Side-chain changes in a minibinder against a viral deaminase domain

Our target is a CMP/dCMP-type deaminase domain-containing protein from Caudoviricetes sp., with this sequence: MNIDTTIVKNLKTLALSGGHPKVWVASALVHRNKIISYGTNQMKTHPYQHRYSKNDQCVYWHAETLAIYNADKKLNFDKFKKSVLYVVRVKYNGAGKNKFVSGLAKPCDGCMRCIKKYEIKSVIYTLDFEENVDENFGVMIL

The starting design is a 66-residue helical minibinder: NRLEKILRRLKSLPSPPARAIYLILKRNLAEGRSEEEALETLIILYRQFKGKRKVIEKVVEKVISQ

Backbone model:
Amino acid sequence: MNIDTTIVKNLKTLALSGGHPKVWVASALVHRNKIISYGTNQMKTHPYQHRYSKNDQCVYWHAETLAIYNADKKLNFDKFKKSVLYVVRVKYNGAGKNKFVSGLAKPCDGCMRCIKKYEIKSVIYTLDFEENVDENFGVMIL
Amino acid sequence: NRLEKILRRLKSLPSPPARAIYLILKRNLAEGRSEEEALETLIILYRQFKGKRKVIEKVVEKVISQ
């Protein structure tokens, strides 16, 4: 699996630009090595997100579902089977040199239902930052 | 050139989305992405934010229309 670190860096920048004060997640759907769409978590609700969350408590847009929603406007369903979903989380790590770092971005159960419905080929996600450890990523092959 | 004009306009805007797009484009170019790839990224971001960011829309539409 070849991970495009430029996409990861773009997503970190986007995650911090979303309107949420504490939760910073961004996602991109990639098909044939081209970015099709981006998504960020939002402080607003949408029926599309509610469909996959299966309760009224977690209906705010997640980055993954928004990225898939936006990509669905551009790709027919069969092309999702050859697509890769990137998910990036940023978290505050305190004052100092490494103020904002990667957080665990493994999709939640609701987002996984959406990902599986579209038969997305794989998911690449950030892991929690560790001091003196080179950045690595989680990979799901589906 | 047109991409330099877009970067200057984005840098001058006070909005967080414009600042994020500016940083993304500048980084991608500095890392060796072509101007074509940078414009593709800009177009994707613009289309996803255009209804919420009229100032960005005006800047991008000038470049797209040439």

The site has two main parts. A helix of the target presents Thr6, Lys9, Asn10, Thr13, Leu14 and Ser17, with Asp4 in the loop before it. Alongside runs a strand, from Lys34 through Ile35, Ile36 and Ser37 to Tyr38, with Asn70 and Lys74 nearby on another helix. All the structures and binding effects we discuss come from computation, not experiment, and may be mistaken.

The binder's second helix lies along the target's helix. Its Ile24 rests against Asn10 and Thr13, while Arg27, Asn28, Glu31 and the loop residue Arg33 supply polar contacts. The binder's third helix covers the strand with Ile44, Leu45 and Gln48. We compare each mutant with the best design so far, which we call the reference.

We begin with Leu23Met/Glu31Val/Gln48Lys, which is expected to be a much weaker binder. The model cannot place it reliably, so we have only the old contacts to go on. Binder Leu23 just grazes target Thr13, but Glu31 has a hydrogen bond to Thr6 and a salt bridge to Lys9, neither of which a valine side chain can make. Gln48 bonds to the backbone of target Tyr38, and lysine would bring a positive charge near Lys74. Either loss could matter.

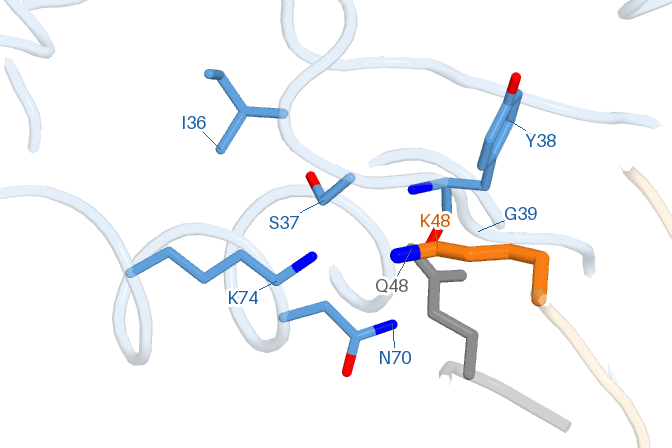
Gln48Lys near target Tyr38, Asn70 and Lys74, with the old side chain in gray, the new one in orange and target residues in blue, as in the other close-ups. Each close-up shows one of several predicted models, with close polar atoms joined by dashes; the description keeps to bonds found in a majority of the models.

For Ile24Met/Glu31Asp, the predicted effect is positive. Methionine keeps the isoleucine's contacts with target Asn10 and Thr13 and also reaches Leu14 and Tyr38. Its longer, flexible chain seems to suit the space between the target's helix and strand. Asp31 keeps the hydrogen bond to Thr6, though it lacks the Lys9 salt bridge in this model. Elsewhere, binder Arg27 bonds to Asn10 and Thr41 meets Tyr38. We cannot divide the credit, and both changes go into the reference.

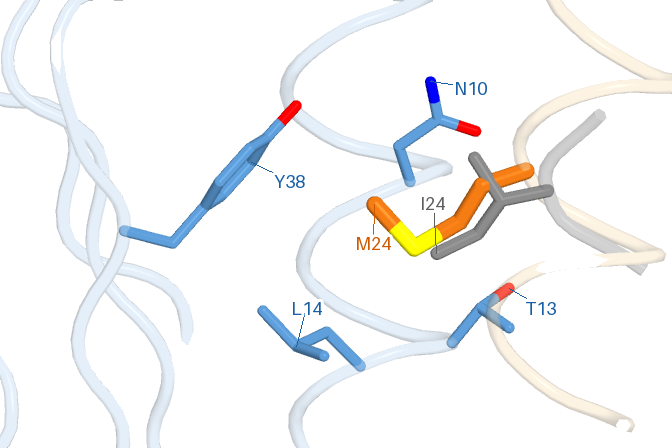
Ile24Met with target Asn10, Thr13, Leu14 and Tyr38.

Asn28Glu/Leu45Tyr has a strongly negative predicted effect, and no dependable complex emerges. In the reference, binder Asn28 hydrogen-bonds to target Asn10 and Leu45 lies against Tyr38. Glutamate is longer than asparagine and charged, and tyrosine is bulkier than leucine, so crowding at either position is a plausible cause.

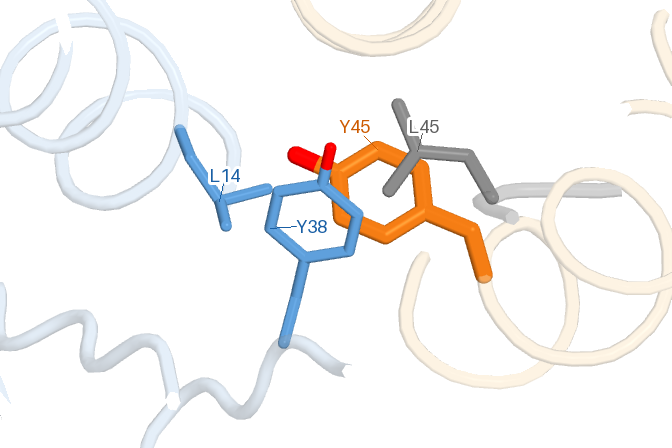
Leu45Tyr beside target Leu14 and Tyr38.

With Leu23Asp/Gln48Asn, we expect a far weaker binder, again without a trustworthy pose. Binder Leu23 now sits against target Thr13, and aspartate would swap that hydrophobic contact for a charge. Asparagine keeps the amide that Gln48 offers to the Tyr38 backbone, but holds it one carbon closer to the helix. This mutant alone cannot tell us which matters.

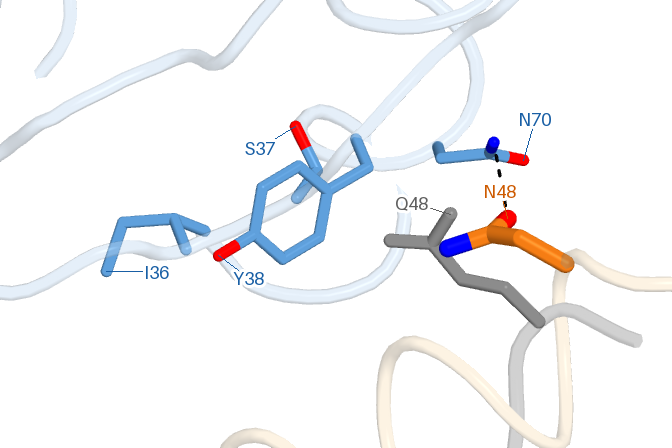
Gln48Asn near target Ile36, Ser37, Tyr38 and Asn70.

Leu23Asp/Phe49Ile is also predicted to bind much more weakly, and its position on the target is uncertain. The leucine against target Thr13 is lost again. Binder Phe49, in the loop after the third helix, has no consistent target contact in this reference, though it might support the binder's own structure. Suspicion falls on the shared aspartate, but we have not seen it on its own.

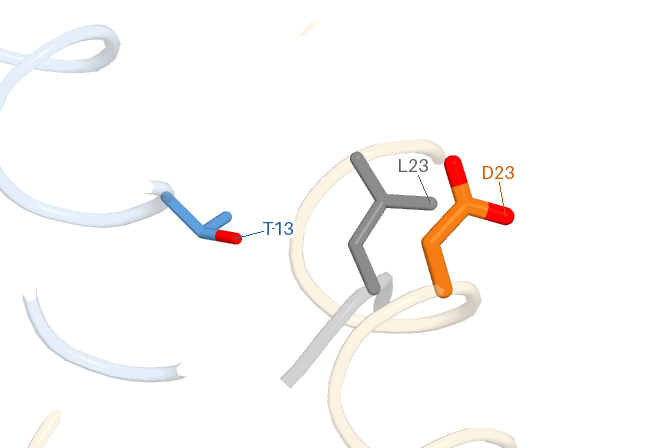
Leu23Asp next to target Thr13.

The predicted effect of Leu45Ile/Gln48Arg is strongly negative, with no reliable docking to inspect. Both original residues lie against target Tyr38, and Gln48 also touches Asn70. Isoleucine branches closer to the backbone than leucine and may fit the ring less well. Arginine is long and positive, probably an awkward match for a neighborhood containing the target's Lys73 and Lys74.

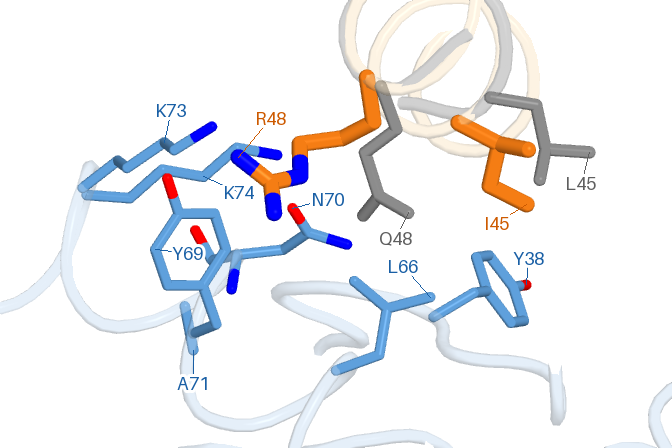
Leu45Ile/Gln48Arg laid onto the earlier design's pose, near target Tyr38, Asn70, Lys73 and Lys74.

Glu40Asn/Leu45Ala is expected to be a weaker binder. Here we can see what goes missing. Binder Glu40 has a salt bridge to target Lys34, whereas the neutral asparagine only brushes Ile35. Alanine at 45 is too short to keep the leucine's contact with Tyr38. Either loss, or both, could account for the decline.

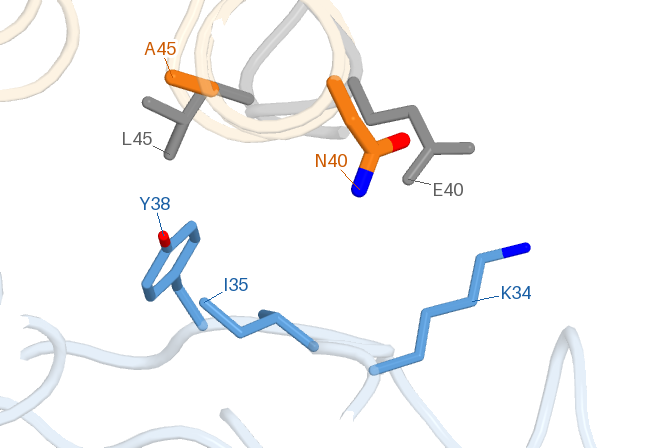
Glu40Asn/Leu45Ala with target Lys34, Ile35 and Tyr38.

Asn28Thr/Gln48Asn is expected to be a much stronger binder. Threonine preserves the hydrogen bond to target Asn10, and Asn48 keeps both the bond to the Tyr38 backbone and the contact with Asn70. Around them, binder Phe49 comes against Tyr38, Ile44 reaches Ile36, and Arg33 bonds to Thr6. Perhaps the compact side chains let the surfaces settle together while keeping their polar anchors. We carry both changes forward. Notice that Gln48Asn also appeared in a poorly scoring pair, so its value evidently depends on what accompanies it.

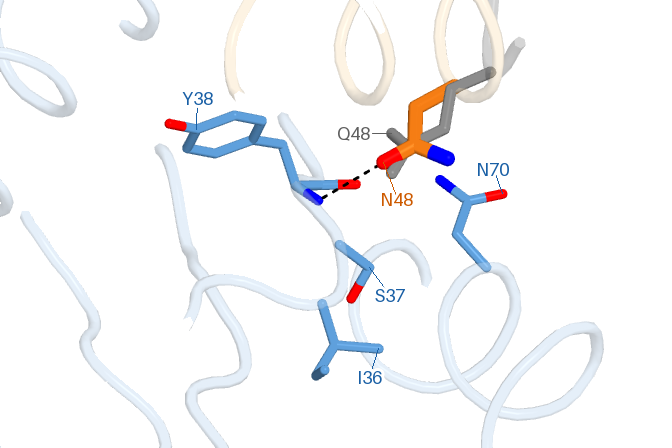
Gln48Asn alongside target Ile36, Ser37, Tyr38 and Asn70.

Leu23Asp/Arg47Glu leaves predicted binding about the same, and we keep the reference. Aspartate makes only glancing contact with target Asn10 and Thr13, where leucine sat against Thr13. Meanwhile, binder Arg47 was close to the like charge of Lys74, and glutamate makes a salt bridge there. A gain may offset a loss, or the new reference may simply be more tolerant. Either way, the model can accommodate Asp23 in this setting.

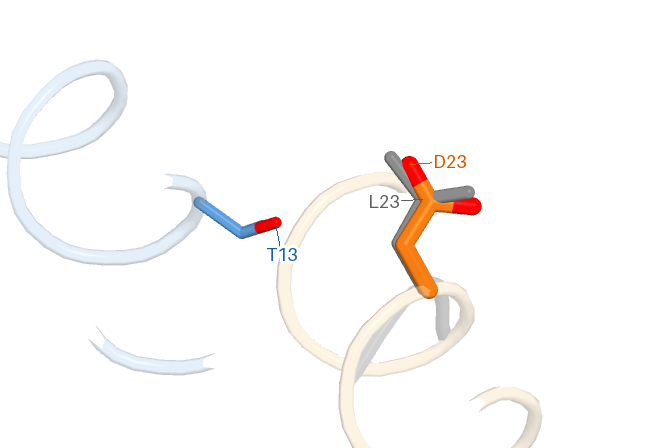
Leu23Asp beside target Thr13.

For Lys26Asn/Glu40His/Ile44Val, the predicted effect is negative. Neither residue at binder position 26 has a lasting target contact. Glu40 by now only skims target Lys34, while histidine leans against it and bonds to the backbone of Ile35. The smaller Val44 keeps Ser37 and Tyr38 but gives up Ile35 and Ile36. Farther away, binder Leu45 gains contact with Leu14 as Phe49 and Lys52 lose it, and Lys52 also loses its bond to Ser17 and approaches the like charge of Lys73.

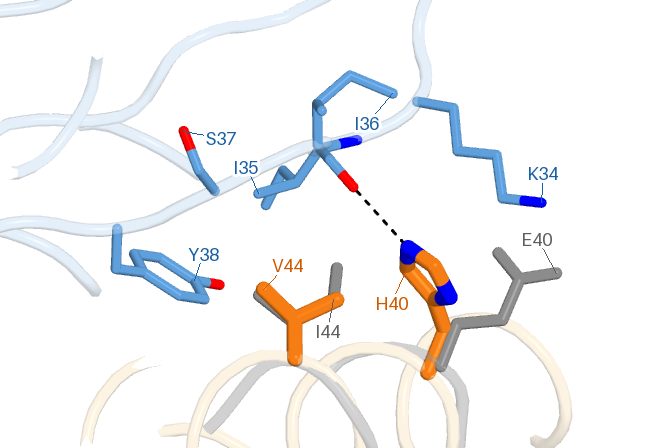
Glu40His/Ile44Val along the target strand from Lys34 to Tyr38.

Ala20Thr/Glu40His/Ile44Val is expected to be a stronger binder. On the second helix, Ala20 hardly reaches target Thr13 and Ser17, whereas threonine fits against Leu14 and Ser17. His40 again bonds to the Ile35 backbone, and this time Val44 holds on to Ile35 as well as Ser37 and Tyr38. This mutant differs from the previous one only in having Thr20 and retaining Lys26. The extra packing from threonine is an attractive explanation, but Asn26 may also have done harm, and we cannot say that His40 or Val44 helps on its own. All three changes enter the reference.

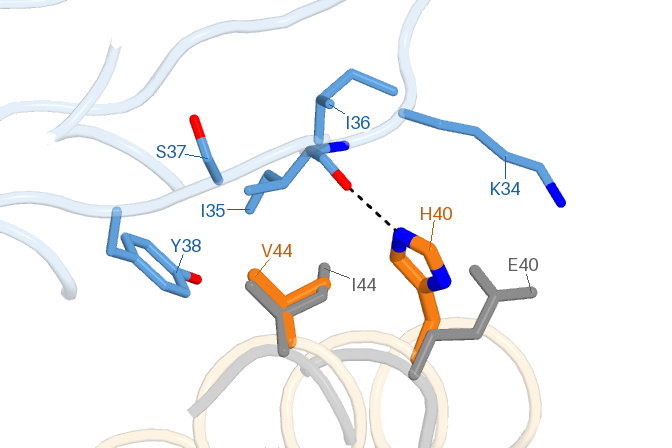
Glu40His/Ile44Val facing target Lys34, Ile35, Ile36, Ser37 and Tyr38.

From Arg27Thr/Arg47Glu we expect a weaker binder. Binder Arg27 lies against target Lys9, and threonine touches both Lys9 and Asn10. Glu47 again forms a salt bridge with Lys74, replacing an arginine that rested against that lysine despite their like charges. The contacts do not readily explain the result, and they remind us that a new salt bridge does not guarantee a better prediction.

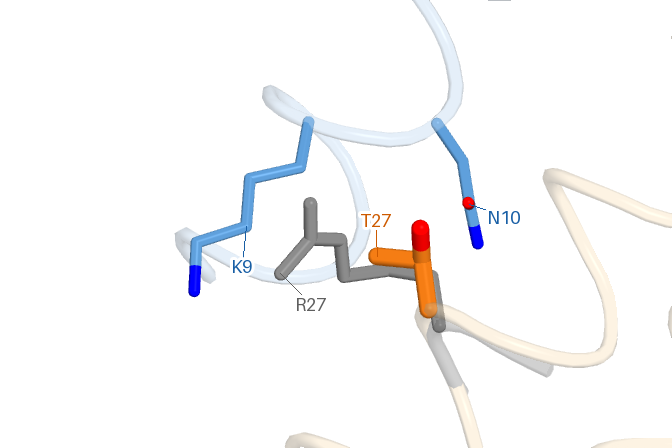
Arg27Thr with target Lys9 and Asn10.

Asp31Gln/Arg33Tyr/Lys52Ala has a large negative predicted effect, and the binder shifts on the target. In the reference, binder Asp31 and Arg33 both hydrogen-bond to Thr6, and they form salt bridges to Lys9 and Asp4 respectively. In the mutant, Gln31 lies against Leu16 instead, Tyr33 faintly touches Lys12 and Leu16, and Ala52 loses the lysine's slight contact with Leu14 and Ser17. The backbone bond from binder Met24 to Asn10 goes too. We might infer that the charged pair helps keep the binder in register.

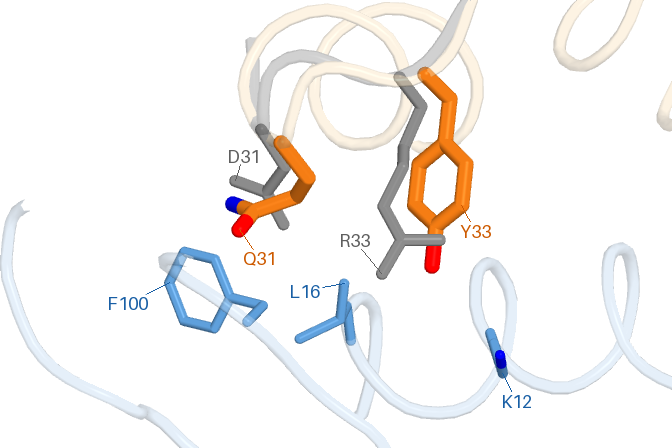
Asp31Gln/Arg33Tyr near target Lys12, Leu16 and Phe100, with the old binder laid onto the new pose.

His40Leu/Thr41Tyr/Arg47Glu is expected to be a far weaker binder, and the model finds no convincing placement. Leucine cannot reproduce the histidine's side-chain bond to the target's Ile35 backbone, and tyrosine puts a large ring where the small Thr41 meets Tyr38. Glu47, opposite Lys74, has twice been compatible with a defined complex, which points more toward the other two changes.

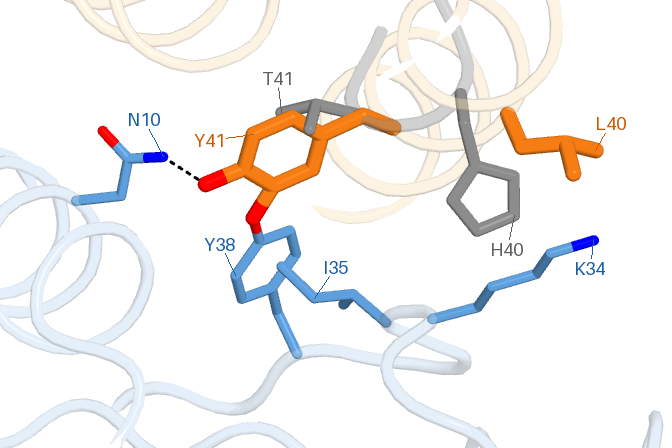
His40Leu/Thr41Tyr near target Asn10, Lys34, Ile35 and Tyr38.

For Asp31Asn/Arg33Gln/Val44Phe, the predicted effect is strongly negative, and the pose is unresolved. The amides could still hydrogen-bond to target Thr6, but cannot form the salt bridges to Lys9 and Asp4. Phenylalanine may also be too large for the place where Val44 meets Ile35, Ser37 and Tyr38. We cannot separate lost charge from added bulk.

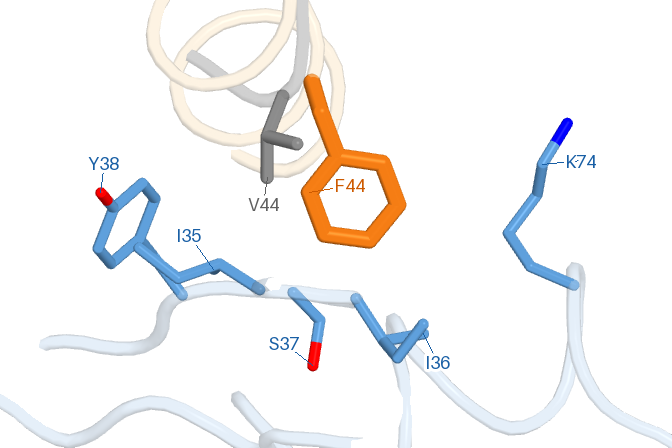
Val44Phe laid onto the earlier design's pose, by target Ile35, Ile36, Ser37, Tyr38 and Lys74.

Met24Ile/Thr41Val/Asn48Ser is expected to be a weaker binder. Returning to isoleucine at 24 gives up target Leu14 and Tyr38, the same contacts methionine brought earlier. Val41 only skirts Ile35 and Tyr38, while Ser48 keeps the bond to the Tyr38 backbone but loses contact with Ser37. Binder Thr20 and Leu23 also slip off the target's helix, although Leu45 gains Leu14. The pattern supports methionine at 24 without isolating it.

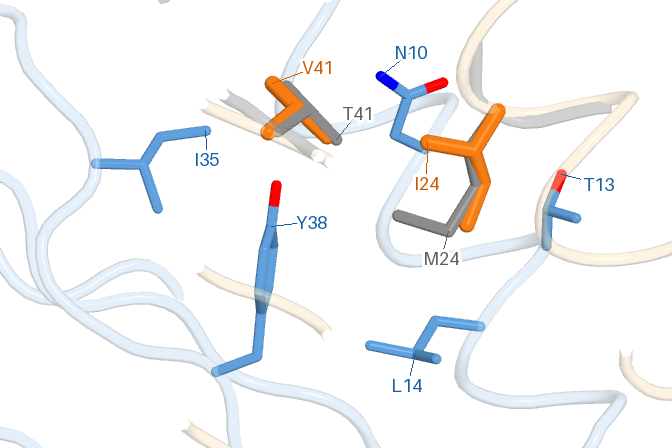
Met24Ile/Thr41Val with target Asn10, Thr13, Leu14, Ile35 and Tyr38.

The best design overall is therefore the reference carrying Ala20Thr/Ile24Met/Asn28Thr/Glu31Asp/Glu40His/Ile44Val/Gln48Asn. It has a confidently modelled interface and is expected to be a much stronger binder than the start.

Here is its sequence: NRLEKILRRLKSLPSPPARTIYLMLKRTLADGRSEEEALHTLIVLYRNFKGKRKVIEKVVEKVISQ

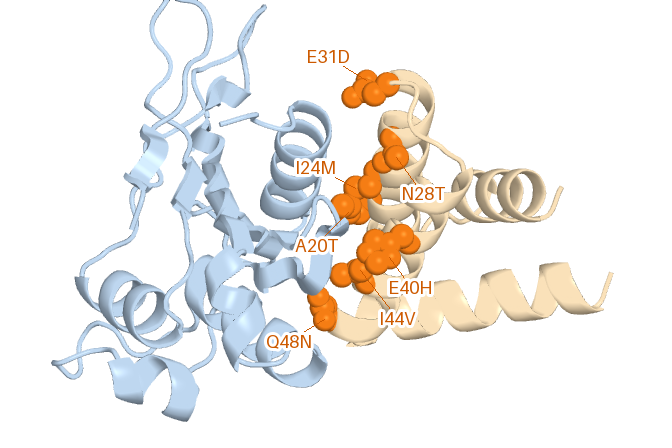
The whole final complex, with the target in pale blue, the binder in pale orange and the side chains that differ from the start as orange spheres.

So what does this target want? The predictions favor close packing around its Leu14 and Tyr38. A flexible methionine at binder position 24 reaches both, supported by small threonines at 20 and 41, a modest aliphatic residue at 44, leucine at 45 and phenylalanine at 49. Around that center they favor compact hydrogen-bonding side chains: Thr28 for target Asn10, Asn48 for the Tyr38 backbone and, less certainly, His40 for the Ile35 backbone. At the end of the target's helix, they favor an acid at 31 and arginine at 33, matching Lys9 and Asp4 with Thr6 between them.

The predictions argue against aromatic rings at binder positions 41, 44 and 45, long positive side chains at 48, and neutralizing the pair at 31 and 33, though each was seen only alongside other changes. Leucine remains the safer choice at 23, and no mutant with glutamate at 47 is predicted to improve on its reference, even when it pairs with target Lys74.